Engineer: The starting design is an 82-residue minibinder against a DUF5640 domain-containing protein. How does it sit?

Target: MKQFYLLAIVATLITACDGLKAIPSEKKSYIGTWQGEYMAITITSDAKINYKYKKDTVSKTIQAPIFEFIGNDFKVSVSGLNTVFVVSKVPYFEDGVWKMVIDDQLVIRKNALYL

Starting binder: QSSNYPITIRINIPDSGSGPIILPLTAKQLEKLAEEVEKKTGLKRKKPPQKNNPVDFLVDYLKELIEKKGYKDYEIEYTITQ

Predicted starting complex, target first:
Amino acid sequence: MKQFYLLAIVATLITACDGLKAIPSEKKSYIGTWQGEYMAITITSDAKINYKYKKDTVSKTIQAPIFEFIGNDFKVSVSGLNTVFVVSKVPYFEDGVWKMVIDDQLVIRKNALYL
Amino acid sequence: QSSNYPITIRINIPDSGSGPIILPLTAKQLEKLAEEVEKKTGLKRKKPPQKNNPVDFLVDYLKELIEKKGYKDYEIEYTITQ
Repeated sequence: MKQFYLLAIVATLITACDGLKAIPSEKKSYIGTWQGEYMAITITSDAKINYKYKKDTVSKTIQAPIFEFIGNDFKVSVSGLNTVFVVSKVPYFEDGVWKMVIDDQLVIRKNALYL
Repeated sequence: QSSNYPITIRINIPDSGSGPIILPLTAKQLEKLAEEVEKKTGLKRKKPPQKNNPVDFLVDYLKELIEKKGYKDYEIEYTITQ
């Protein structure tokens, strides 16, 4: 008879958890409210996002916890539905503001006082 | 927060003579719809690193259908909320 205890451990390790509880220290620069031409995304220190997108006739809203970082990219998950945000240029300081390139859009971090 | 319907797709085509269509969906229902569209049309969902969630695939398909019918004044919205 096989050892179900071992299989249960492997299944637990493979099964998706609740996601991250906090943004990793090496990703702290991602935190903030970012605004681009077609999107805005707020990334919080407790590893959650509020994403809004509007282009032409299509609009999108995603409110979800970050499940994991994959290199510079990150995956959010709701009920097994996954969405990957591709960060092709990590946060950098240029022209007096913080910028990054996410989903092929240049976004600029907004001052928290606007909130 | 666990919701039975974490996905909502809203389609509004004023010139069609119909009111807005609102589709509350589970992730399973959404995946099944995406699979049915792939089977019917031969279209394939995009692979990583591009977004590959089934909602974006379905929205792209719906947009093409609406525009092929000649409608220009429409909105497609979706929400995914924990």

Analyst: Its third strand pairs with the target's, binder I76, Y78, I80 and Q82 making backbone hydrogen bonds along target T57 to Q63. Binder L30 and P54 rest against target L81, and binder K51 and D56 form salt bridges with target D103 and K60, respectively. All structures and binding effects here are computed, not measured.

Engineer: What do the mutations P6S and I76M do?

Analyst: They give a predicted gain and become the baseline. Binder S6 gives up proline's contact with target V78, while binder Y5 settles against target V78 and S79. M76 keeps the backbone bonds to target T57 and S59. Binder I7 and I80 leave target L81, and neither mutation can be credited alone.

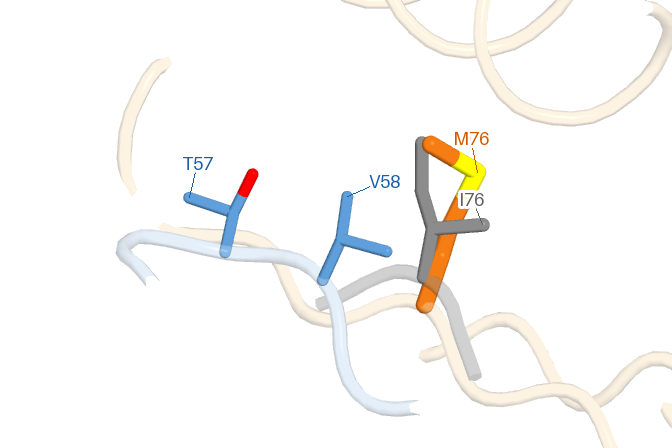
I76M beside target T57 and V58, with the old side chain gray, the new one orange and target residues blue. Only one of the repeated predictions is pictured each time, with dashes for its possible hydrogen bonds; the description keeps to bonds found in a majority of the models.

Engineer: And K51A with Y74F?

Analyst: A predicted gain, so both join the baseline. Binder A51 abandons lysine's contacts with target T83, V84, F85 and D103. F74 stays against target T57 without tyrosine's hydrogen bond, and binder N53 now nestles against target T83. Perhaps those polar bonds barely repay the cost of shedding water.

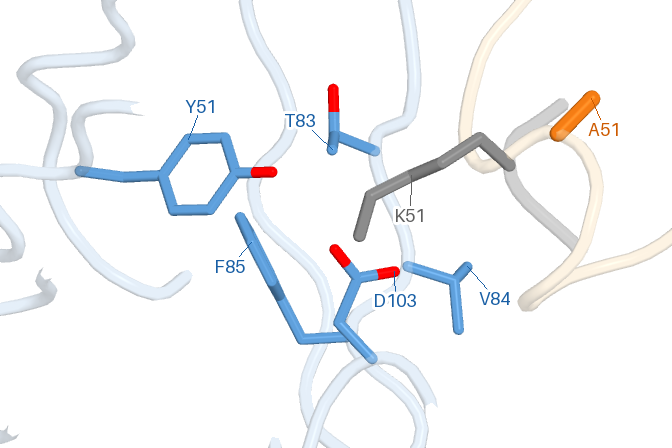
K51A with target Y51, T83, V84, F85 and D103.

Engineer: How about P48D and Q82A?

Analyst: That variant is a predicted loss. Binder D48 loses proline's contact with target V84, and A82 keeps its backbone bond but no longer reaches target P65. New hydrogen bonds from the binder's loop apparently don't compensate.

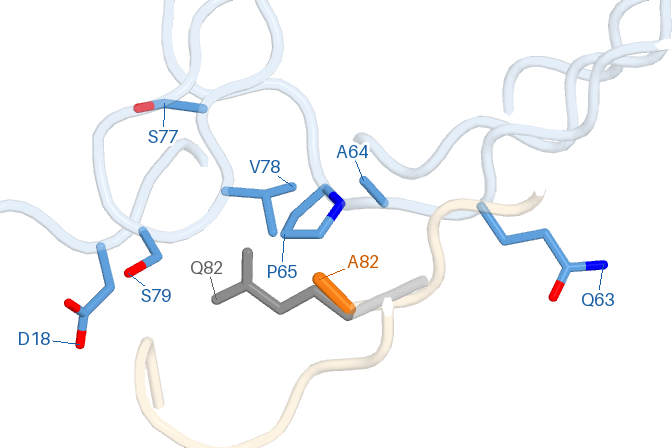
Q82A near target Q63, P65 and V78.

Engineer: What happens with F74Y and T79I?

Analyst: The prediction is a loss. Both residues keep their partners, target T57 and T61, but the restored hydroxyl makes no hydrogen bond. Binder N53 and K63 lose packing against target T83 and V58, for no evident local reason.

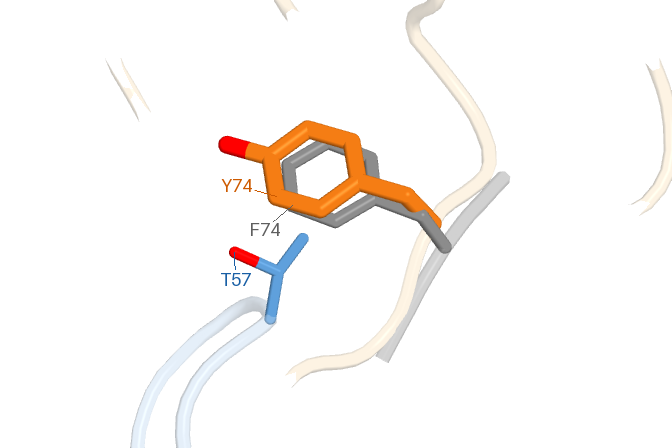
F74Y beside target T57.

Engineer: F74L together with Y78S?

Analyst: A predicted loss. Binder L74 only grazes target T57, and S78 keeps its backbone bonds but stops covering target K60 and I62. Removing both rings plausibly leaves the strand too exposed.

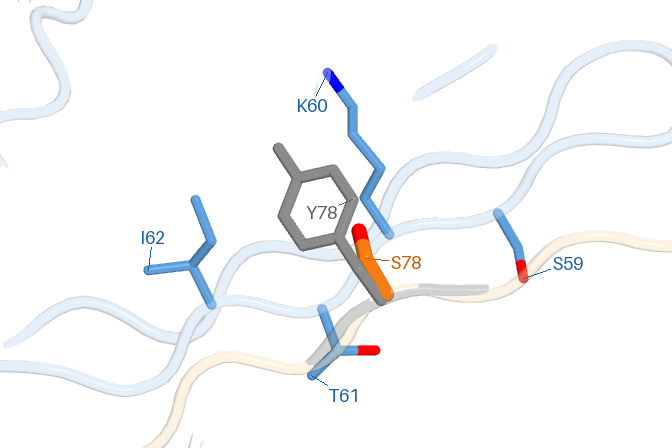
Y78S alongside target S59 to I62.

Engineer: What about P48L and E75K?

Analyst: They bring a predicted loss. Binder L48 leaves target V84 and just brushes V86, although binder A51 picks up target F85 and D103. Position 75 hardly meets target T57 with either charge, so I suspect the missing proline.

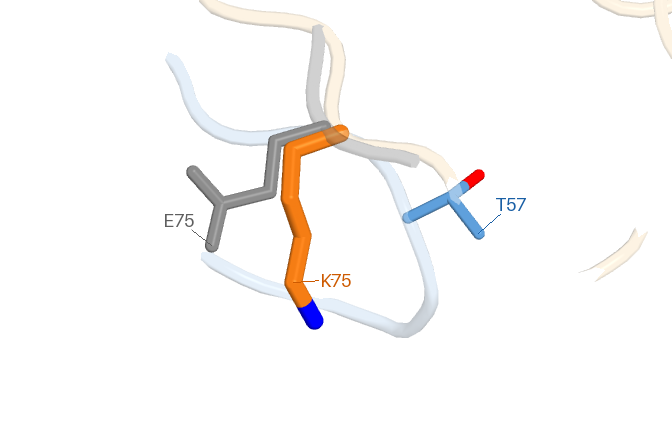
E75K near target T57.

Engineer: And V59F with Q82N?

Analyst: A loss is predicted, which the mutated residues' contacts don't explain. Binder F59 still meets target V58, and N82 retains glutamine's partners. Elsewhere, binder I7 and I80 regain target L81, but binder Y5 leaves target V78 and S79, and binder A27 also leaves S79.

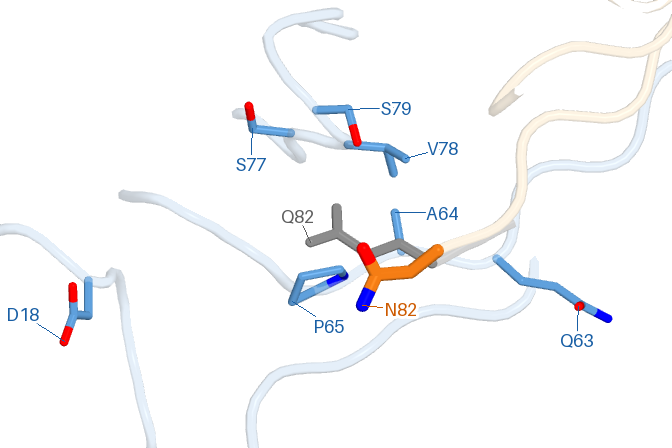
Q82N near target Q63, P65 and V78.

Engineer: How do L30Y and K63N fare?

Analyst: The predicted loss is large, with no reliable placement of the binder. In the baseline, binder L30 meets target L81 and binder K63 meets target V58. Tyrosine may crowd the first site, or asparagine may be too short for the second.

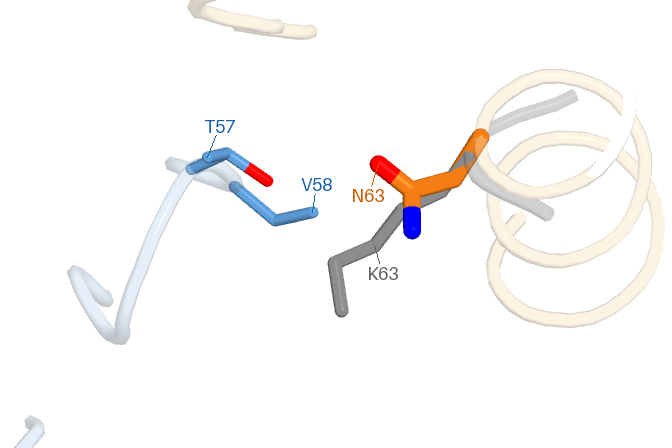
K63N by target T57 and V58, with the variant laid onto the earlier pose.

Engineer: What of Y5A and Q50A?

Analyst: Together they make a predicted loss. Binder A5 scarcely reaches target V78 and S79, which the ring covered. Position 50 is peripheral before and after, making the lost ring the likelier cause.

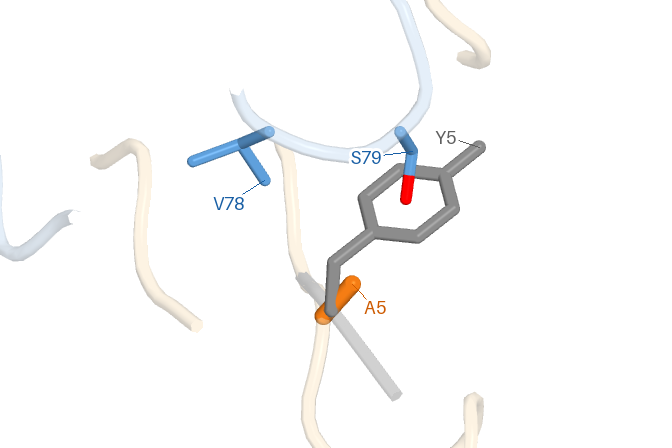
Y5A beside target V78 and S79.

Engineer: A27I and T79L?

Analyst: A large predicted loss, leaving the binding mode unresolved. Binder A27 normally fits against target S79 and L81, where isoleucine may lack room. Leucine also replaces the strand-friendly threonine facing target T61.

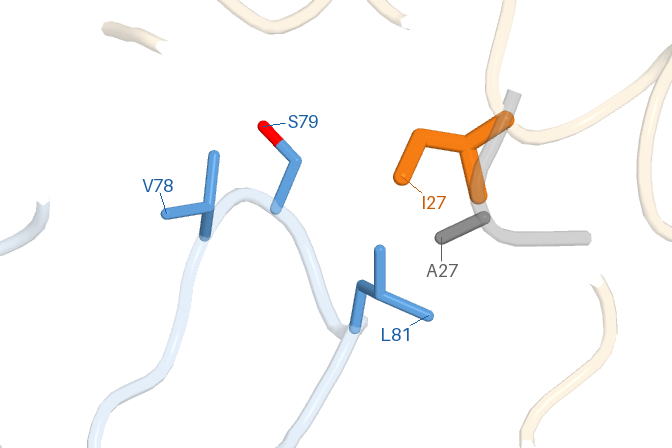
A27I with target V78, S79 and L81.

Engineer: What does E77D with T79S do?

Analyst: It gives a large predicted loss, and no dependable complex emerges. Binder E77 only skims target S59, while T79 lies against target T61. Aspartate and serine favor strands less than the residues they replace, so the pairing strand may be destabilized.

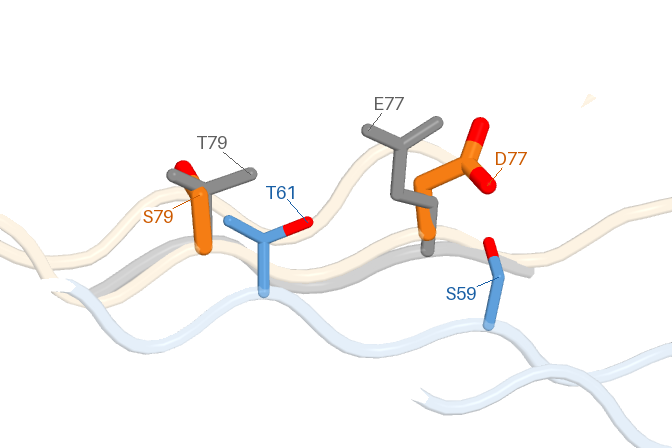
E77D and T79S by target S59 and T61, with the variant laid onto the earlier pose.

Engineer: And Y5W with P48K?

Analyst: The pair produces a large predicted loss. Neither new residue holds onto the target, whereas binder Y5 covered target V78 and S79 and binder P48 met target V84. Binder A27 and L30 lose contacts too. A bigger ring seems no substitute for one that fits.

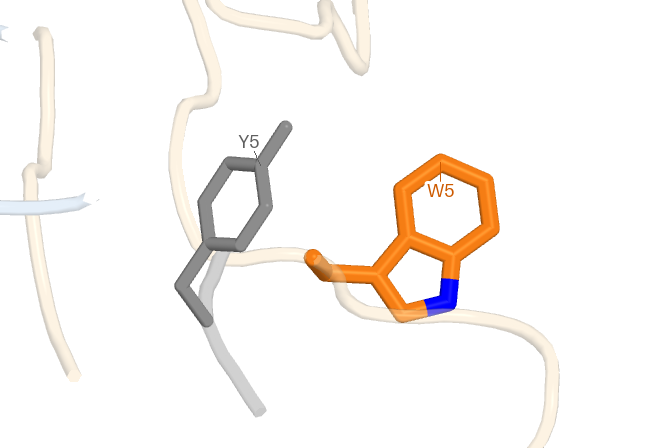
Y5W, with the old binder laid onto the new pose and no target residue close enough to draw.

Engineer: What if V59F is paired with Y78S?

Analyst: Predicted binding is essentially unchanged, and the baseline stays. Binder F59 keeps target V58, while S78 again uncovers target K60 and I62. New contacts from binder Q50, A51 and N52 to target I70, V84 and G80, respectively, may offset that. So Y78 is not indispensable.

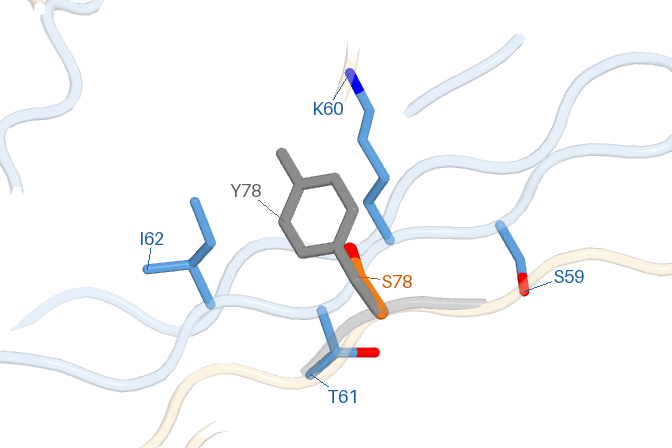
Y78S alongside target S59 to I62.

Engineer: How about P49V and I80V?

Analyst: A large predicted loss, with the binder's position uncertain. Binder P49 ordinarily lies against target V86, D103 and D104, and binder I80 against target I62 and V78. Valine could loosen the loop at one site or underfill the other.

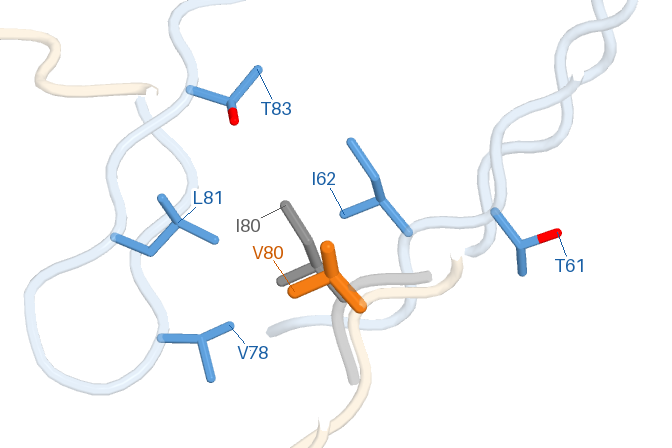
I80V among target T61, I62, V78, L81 and T83.

Engineer: N53S with Q82A?

Analyst: This is a predicted loss, and the binder sits differently. Binder S53, perhaps too short, loses asparagine's hydrogen bond to target T83 and its close fit against T83 and L81. Binder A82 again falls short of target P65.

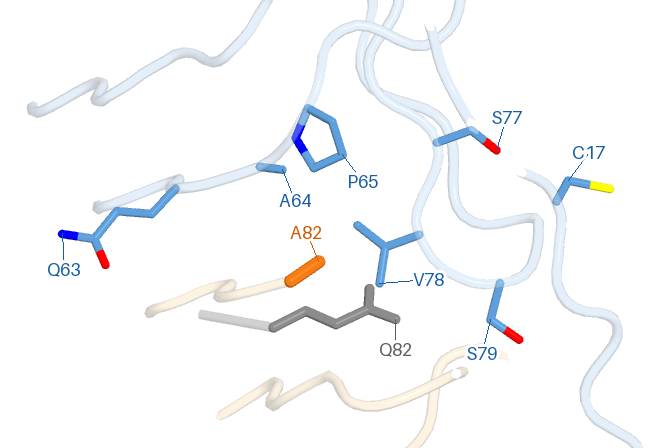
Q82A near target Q63, P65 and V78.

Engineer: What about T79F and I80N?

Analyst: The outcome is a large predicted loss. Binder F79 still meets target T61, but the binder moves, and N80 and Q82 both lose backbone pairing with target Q63. N80's side chain bonds to that backbone instead. A polar amide probably suits target I62 and V78 poorly.

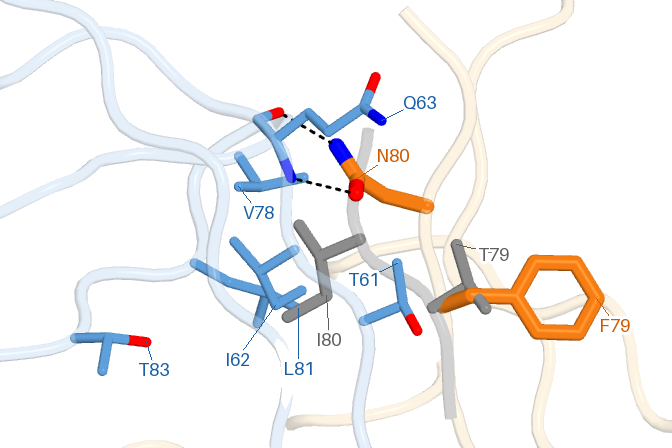
I80N and T79F with target T61, I62, Q63 and V78.

Engineer: And L30I with V55P?

Analyst: Those give a large predicted loss, without a trustworthy docking position. Binder L30 leans on target L81, which binder V55 merely brushes. Proline could distort the second helix, and isoleucine's branching could spoil the fit.

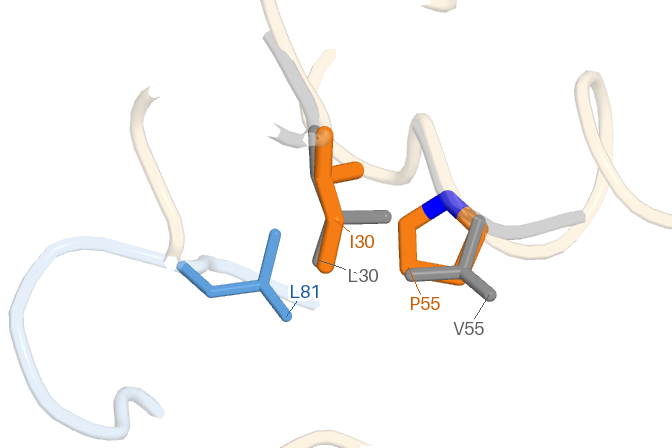
L30I and V55P around target L81.

Engineer: Which design is best overall?

Analyst: The one carrying P6S, K51A, Y74F and I76M, a predicted gain over the start with a confidently modelled interface.

Final binder: QSSNYSITIRINIPDSGSGPIILPLTAKQLEKLAEEVEKKTGLKRKKPPQANNPVDFLVDYLKELIEKKGYKDFEMEYTITQ

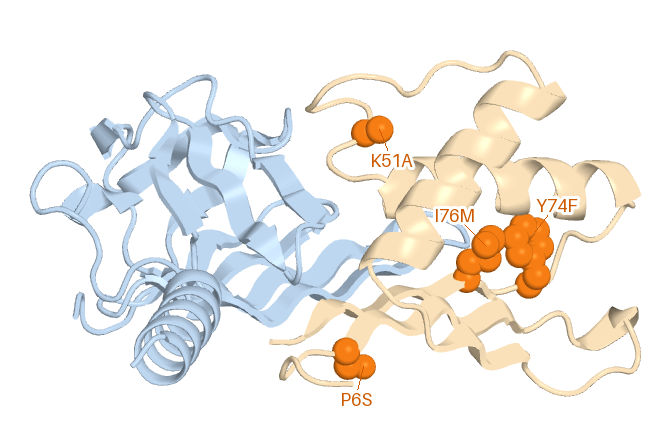
The final complex, target pale blue and binder pale orange, with side chains that differ from the start as orange spheres.

Engineer: What does this target want from a binder?

Analyst: The predictions favor backbone pairing along target T57 to Q63, through binder positions 76, 78, 80 and 82. Around it, they favor phenylalanine at 74 against target T57, threonine at 79 against target T61, isoleucine at 80 against target I62 and V78, and glutamine at 82 reaching target P65.

For the target's V78, S79 and L81 patch, they favor binder Y5, a small A27 and an aliphatic L30. The binder's loop does best with prolines at 48 and 49 against target V84 and V86, and N53 bonding to target T83. The salt bridge from position 51 appears dispensable.

They disfavor bulk at binder 27, a polar residue at 80, proline at 55 and weak strand formers at 77 and 79 together. Since every mutation comes paired, these preferences remain inferences.